A glutamate flanked by other acidic residues sits on the first helix of this target, a nucleotidyltransferase domain-containing protein from Blautia. That helix and a second helical stretch form the site, a mix of charged and greasy side chains, and the binder is a nanobody. All structures and outcomes here come from computation, and none has been measured in an assay.

The target, possibly one domain of the full protein: MSKLMQDLIEEYVEAIKKIYGSHVRQIILYGSYARGDFRPDSDVDIMILVDMSDLELKAYAQQLSYMTYDFNMDNDLDIKPIAKSEEMESLF

The starting nanobody: QVQLQESGGGLVQAGGSLRLSCAASGSTDNIRTMGWYRQAPGKEREFVATISWVGRAKYADSVKGRFTISRDNAKNTVYLQMNSLKPEDTAVYYCAVRFFNFSGDPSRTFYWGQGTQVTVSS

Backbone model:
């Protein structure tokens, strides 16, 4: 993965942290990026695991959508985020 | 509102150096990028350099290797170190900031400073 793409993903992760704050559990890159075979026009598939209920998560959907659209347009990217609820696990 | 205050412009001989500064104040929490554009007399405003919150810099081809952009996130201040200046670098240099668009309103994402004059004599 190129230095440019690594930097862009890092910038996008910063925006995710501004939206969800301390509720972010994990941010997962998958699809063609995970395989290492993406092209300039490939989707950037990102899963965001957030420590909140499904109902609470819906309150952030519009912010995520607006920010992602703007970021994609600025950088000529096609990031496709999926935010999922992951409340506290019984392991702890 | 964000407020931008540029400084560091002036007159310099060709081959010389200047360092521009721009401090952002007011509503600064969601600044994504800070940067510099310039406008020479009779020309359109053109991109010079930008730097992201995580330090990723971009440069116009005409300034690569001569200009270095940096930022101090604690002070919300961006700097442009301009070395090996040429007469064609003469312009008004504008600080610019771009915010993350969390609201969906594009009119609130991009702001300019008042500009600072840089004049490079031959």
């Amino acid at each position: 993965m190129s230095k440019l793409m690594q930097d862009l993903i890092e910038e996008y992760v910063e925006a995710i942290k501004k939206i969800y704050g301390s509720h972010v559990r994990q941010i997962i890159l998958y699809g063609s990026y995970a395989r290492g075979d993406f092209r300039p026009d490939s989707d950037v598939d990102i899963m965001i695991l957030v420590d909140m209920s499904d109902l609470e998560l819906k309150a952030y959907a519009q912010q995520l959508s607006y920010m992602t659209y703007d970021f994609n347009m600025d950088n000529d990217l096609d990031i496709k985020p999926i935010a999922k609820s992951e409340e506290m696990e019984s392991l702890f | 509102q964000v407020q931008l205050q540029e400084s560091g412009g002036g007159l310099v001989q060709a081959g010389g150096s200047l360092r521009l500064s721009c401090a952002a104040s007011g509503s600064t929490d969601n600044i994504r990028t800070m940067g510099w554009y310039r406008q020479a007399p009779g020309k359109e405003r053109e991109f010079v350099a930008t730097i992201s919150w995580v330090g990723r810099a971009k440069y116009a081809d005409s300034v690569k290797g001569r200009f270095t952009i940096s930022r101090d996130n604690a002070k919300n201040t961006v700097y442009l170190q301009m070395n090996s200046l040429k007469p064609e670098d003469t312009a008004v240099y504008y600080c610019a900031v771009r915010f993350f668009n969390f609201s969906g309103d594009p009119s609130r994402t991009f702001y300019w400073g008042q500009g600072t004059q840089v004049t490079v004599s031959s």

Residues are numbered sequentially along each chain, with no antibody scheme. The glutamate is the target's Glu11. Substitutions are always in the nanobody, and each mutant is built on and compared with the parent, the best design so far.

Q: In the nanobody's CDR3, Asn101 lies against the target's Asp70 and forms a backbone-to-backbone hydrogen bond with Met67, while Gly104 grazes Tyr66. What does N101D/G104P do?

A: Predicted affinity decreases, and the mutant has no reliable binding pose. Aspartate may be repelled by Asp70, or proline may strain the loop, but the two effects cannot be separated.

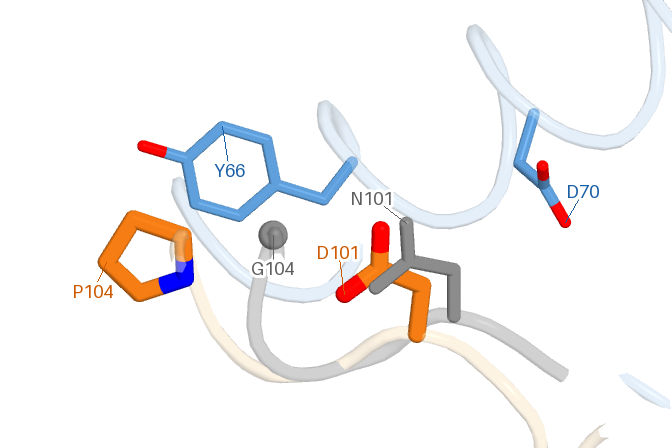
N101D/G104P near the target's Tyr66 and Asp70, with old side chains in gray, new ones in orange and target residues in blue. Here and below, any dashes link polar atoms that lie close in one sampled model; the text counts only contacts that most of the models share.

Q: Val54 in CDR2 rests on the target's Glu10 and Glu11, and Ser103 in CDR3 just brushes Tyr66. How does V54T/S103G fare?

A: This pair decreases predicted affinity and leaves the pose uncertain. Threonine makes a nonpolar contact more polar and glycine loosens the backbone, so either could contribute.

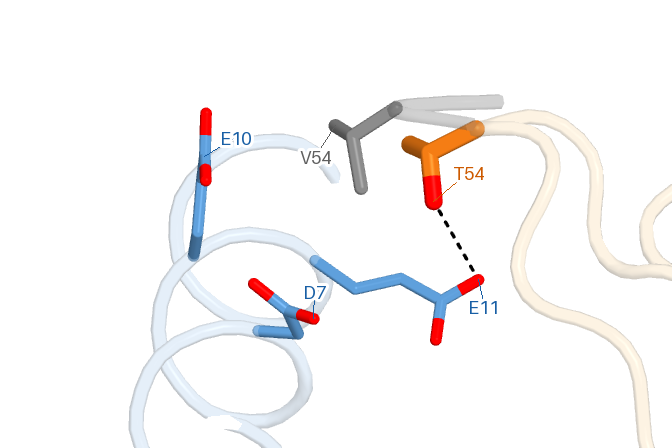
V54T beside the target's Asp7, Glu10 and Glu11.

Q: Gly104 has only that faint contact with the target's Tyr66. What happens with G104L?

A: Predicted affinity decreases, with no dependable pose to inspect. Glycine can adopt backbone angles that other residues find costly, and the loop may need that freedom.

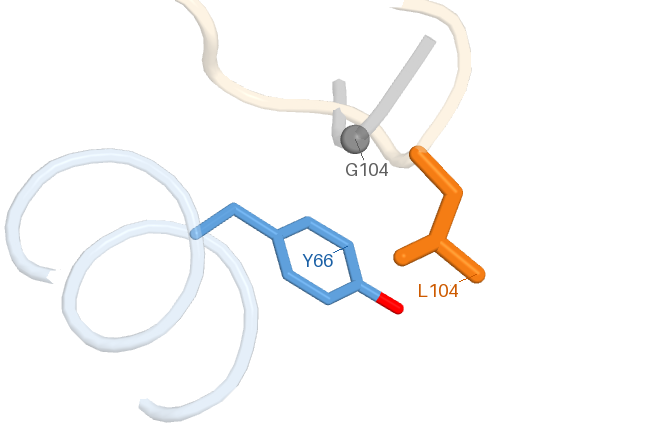
G104L next to the target's Tyr66.

Q: The nanobody's Phe102 nestles against the target's Lys18, Ile19 and Met67, next to Asn101 on Asp70. What about N101D/F102L?

A: The result is a decrease in predicted affinity, and the pose is unresolved. Leucine might fill the patch less well, though the added charge near Asp70 could equally be responsible.

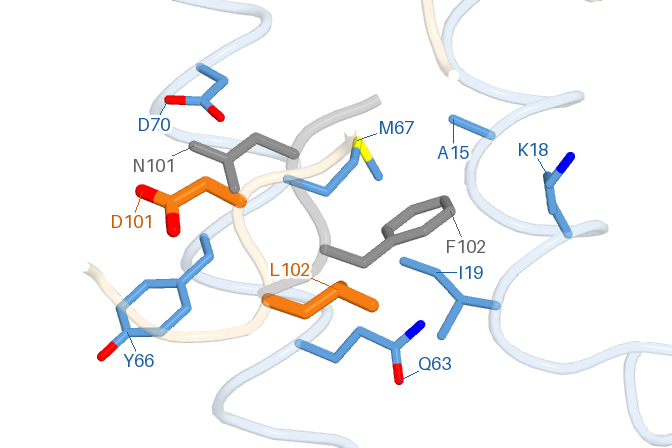
N101D/F102L with target residues including Lys18, Ile19, Met67 and Asp70.

Q: Arg32 in CDR1 forms salt bridges with the target's Asp70 and Asp74 and leans on the latter. What does R32Y do?

A: Predicted affinity increases sharply, and this mutant becomes the parent. Tyr32 hydrogen bonds to the target's Glu11 and packs against both Glu11 and Phe71. Elsewhere, Val54 gains contact with the target's Asp7, Phe102 reaches Ala15, and Arg56 hydrogen bonds to Asn75.

Tyrosine probably suits this spot because its ring and hydroxyl can engage both helices at once. The lost salt bridges may have been expendable, since the nanobody's Arg98 pairs with the same aspartates.

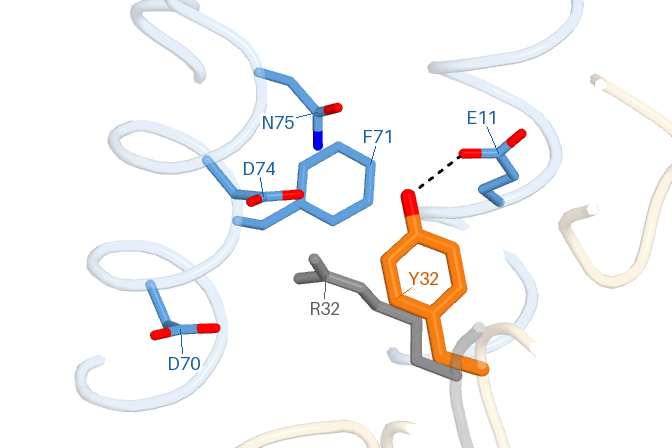
R32Y among the target's Glu11, Asp70, Phe71, Asp74 and Asn75.

Q: In this parent, Asn101 still meets the target's Met67 and Asp70, and Gly104 skims Tyr66. How does N101V/G104S turn out?

A: Predicted affinity decreases steeply, and no convincing pose emerges. A branched valine and the loss of glycine could each distort CDR3, so the cause stays open.

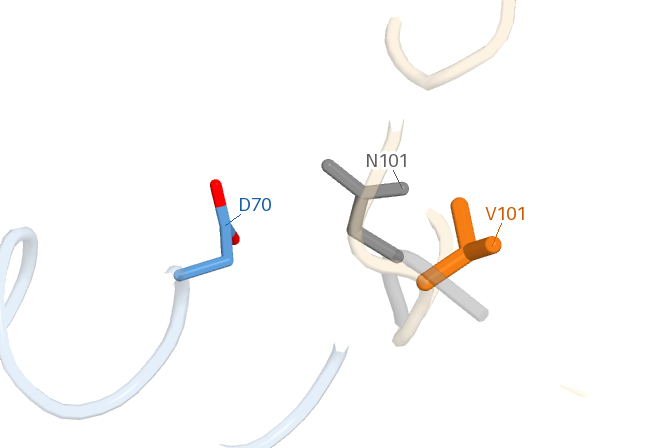
N101V near the target's Asp70, with the mutant laid onto the parent's pose.

Q: Ser103 makes only glancing contact with the target's Tyr66. What does S103G do on its own?

A: It brings a large decrease in predicted affinity and an unreliable pose. So light a contact does not explain the loss, but serine may help hold the loop in shape.

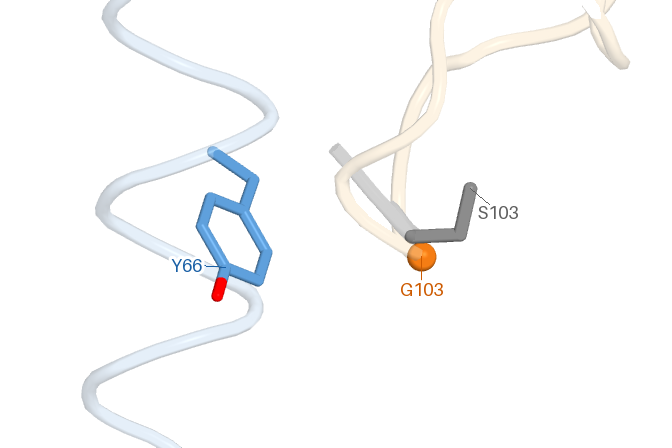
S103G beside the target's Tyr66.

Q: Asn101 bonds to the target's Met67 through its backbone and lies along Asp70. What comes of N101S?

A: Predicted affinity decreases markedly, and the nanobody cannot be placed with confidence. Serine has the same backbone atoms, so the asparagine side chain seems to matter, perhaps by positioning that backbone or fitting against Asp70.

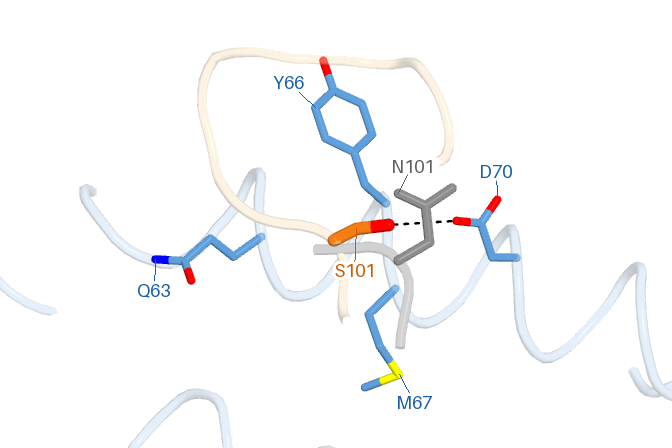
N101S with the target's Gln63, Tyr66, Met67 and Asp70.

Q: Back at Ser103, on the fringe of the target's Tyr66, what is the effect of S103L?

A: A large decrease in predicted affinity follows, without a trustworthy pose. Both removing the side chain and enlarging it are costly, which suggests that the loop relies on serine's small size and hydroxyl together.

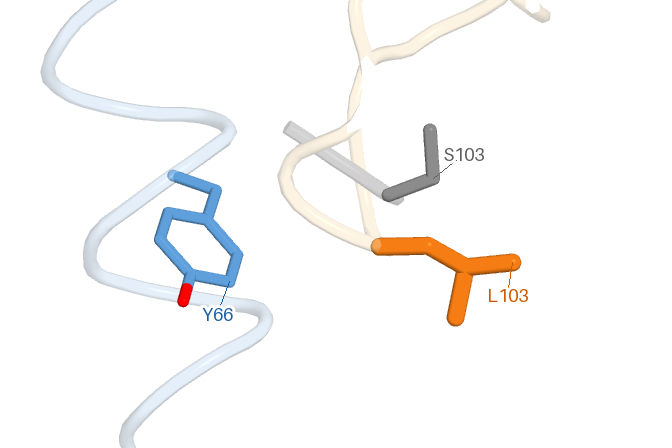
S103L next to the target's Tyr66.

Q: Ser52 in CDR2 touches and hydrogen bonds to the target's Glu11, while Gly104 sits at the edge of Tyr66. How does S52D/G104N fare?

A: Predicted affinity decreases heavily, and the pose is in doubt. Aspartate would put a negative charge beside Glu11 in place of a hydrogen bond donor. That is a plausible cause, but losing Gly104 may also hurt.

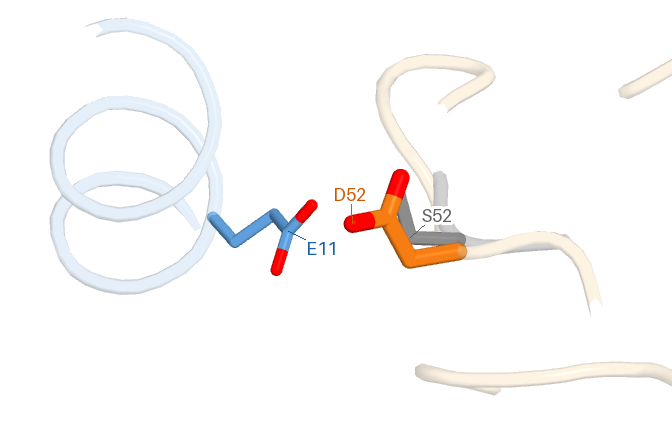
S52D by the target's Glu11, with the mutant overlaid on the parent's pose.

Q: What about N101T, at the residue that contacts the target's Met67 and Asp70?

A: Here too predicted affinity decreases greatly, with no firm pose. Neither threonine nor serine stands in for asparagine, so being small and polar appears insufficient. The amide's shape or the backbone geometry it favors may be what counts.

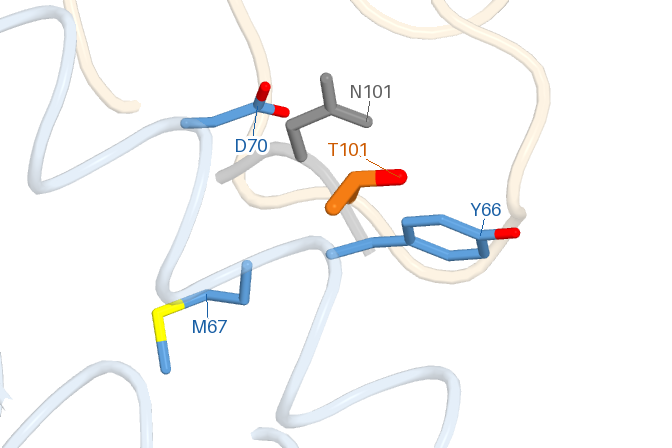
N101T near the target's Tyr66, Met67 and Asp70.

Q: Lys58 in CDR2 hardly reaches the target's Asn75, and Phe110 in CDR3 has no lasting contact with the target. What does K58N/F110Q do?

A: Predicted affinity increases, and both substitutions pass into the new parent. Neither new residue holds a steady contact with the target, and the nanobody's Trp53 loses its packing against Glu14. The contacts do not explain the gain, and neither substitution can be credited alone.

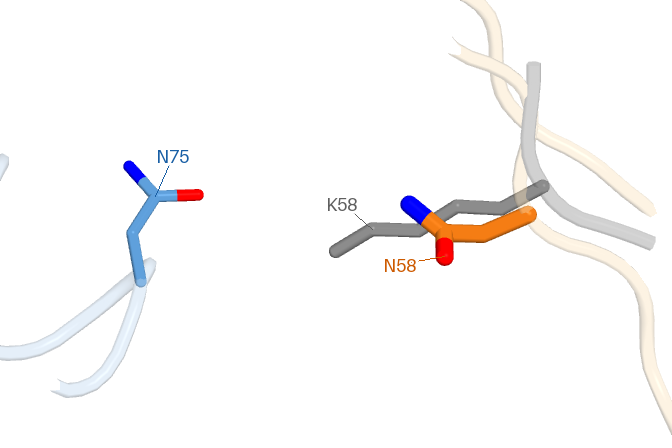
K58N with the target's Asn75.

Q: Phe102 now covers the target's Lys18, Ile19 and Met67. What happens with F102H?

A: The substitution decreases predicted affinity by a wide margin and leaves no credible pose. Histidine keeps a ring, but a smaller and more polar one, which is probably a poor match for this largely greasy patch.

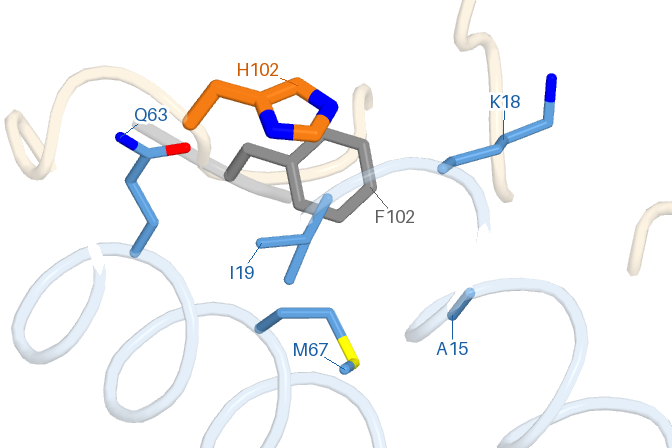
F102H facing the target's Ala15, Lys18, Ile19, Gln63 and Met67.

Q: Trp53 in CDR2 is left with only a marginal touch on the target's Glu14. How does W53V turn out?

A: Predicted affinity increases, making this mutant the parent. Val53 packs against the target's Glu11 and Glu14. The compact side chain likely settles against the nonpolar stems of these glutamates more easily than bulky tryptophan does.

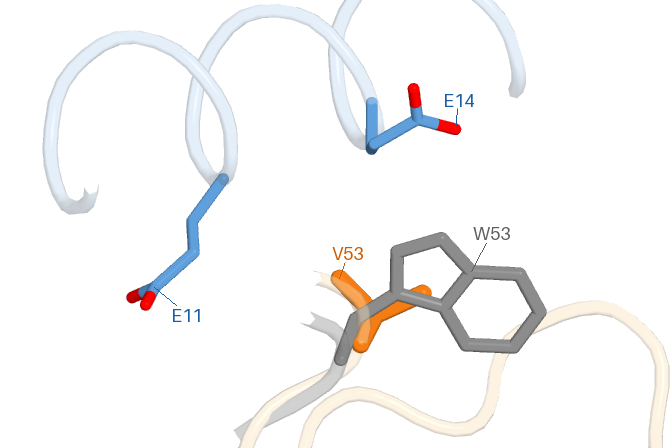
W53V beside the target's Glu11 and Glu14.

Q: Phe102 sits against the target's Ala15, Lys18, Ile19 and Met67. What does F102W do?

A: Predicted affinity decreases sharply. Trp102 keeps Lys18, Ile19 and Met67 and reaches Gln63, but loses Ala15. The nanobody's Phe100 also gains contact with the target's Phe71, and Asn101 adds a hydrogen bond to Asp70.

Extra contacts need not mean a better fit. The larger ring may sit less deeply, and together with the histidine result this suggests a patch suited to phenylalanine in both size and polarity.

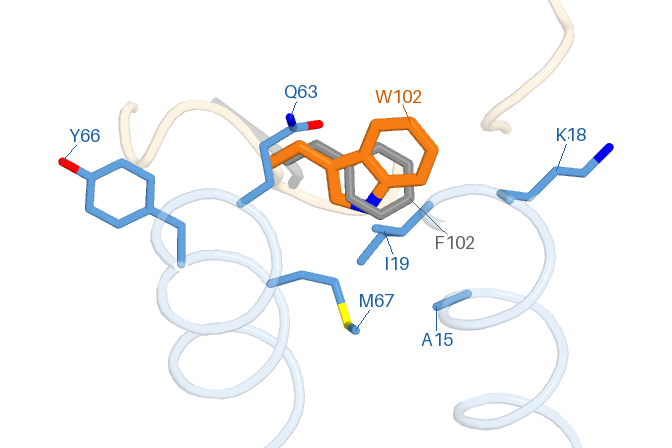
F102W with target residues including Ala15, Lys18, Ile19, Gln63 and Met67.

Q: The nanobody's Tyr32 now hydrogen bonds to the target's Glu11 and Asn75 and packs on Glu11 and Phe71, while Ser52 also bonds to Glu11. What comes of Y32I/S52Y?

A: There is a large decrease in predicted affinity, and the pose is unsettled. Isoleucine cannot make tyrosine's side-chain hydrogen bonds, and a tyrosine at 52 may crowd Glu11. Their separate effects are unknown.

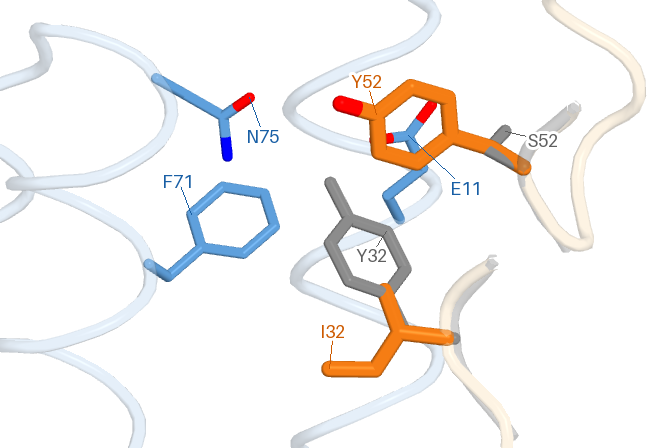
Y32I/S52Y around the target's Glu11, Phe71 and Asn75, with the mutant laid onto the parent's pose.

The best design overall carries R32Y/W53V/K58N/F110Q. Its predicted affinity is far higher than the starting nanobody's, and its interface is modelled with confidence.

The final sequence: QVQLQESGGGLVQAGGSLRLSCAASGSTDNIYTMGWYRQAPGKEREFVATISVVGRANYADSVKGRFTISRDNAKNTVYLQMNSLKPEDTAVYYCAVRFFNFSGDPSRTQYWGQGTQVTVSS

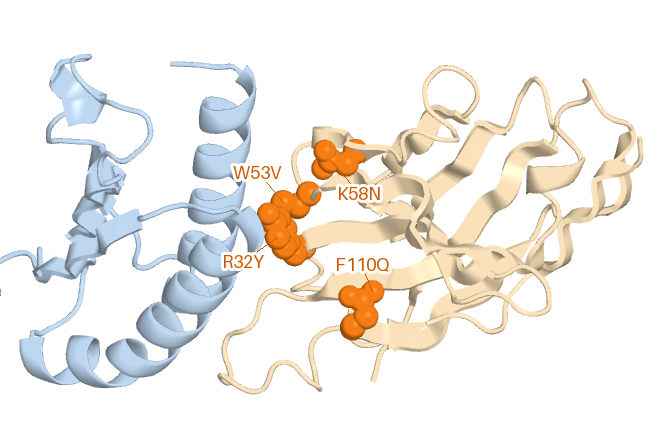
The whole final complex, with the target in pale blue, the nanobody in pale orange and side chains that differ from the start as orange spheres.

For this target, the predictions favor a binder that surrounds Glu11. Tyrosine at nanobody position 32 hydrogen bonds to it while reaching Phe71 and Asn75, Ser52 supplies another hydrogen bond, and Arg56 adds a salt bridge. Compact valines at 53 and 54 lie along the same acidic helix. On the other helix, Arg98 pairs with the target's Asp70 and Asp74, although neither of these arginines is tested by substitution.

In CDR3, the predictions favor phenylalanine at 102 for the patch formed by the target's Ala15, Lys18, Ile19 and Met67, and asparagine at 101 against Met67 and Asp70. Ser103 and Gly104 are best kept despite their faint contacts, probably for the sake of loop shape. The models argue against a larger or more polar ring at 102 and against tryptophan's bulk at 53. Acidic side chains beside Glu11 or Asp70 also look unfavorable, though that evidence comes only from double mutants.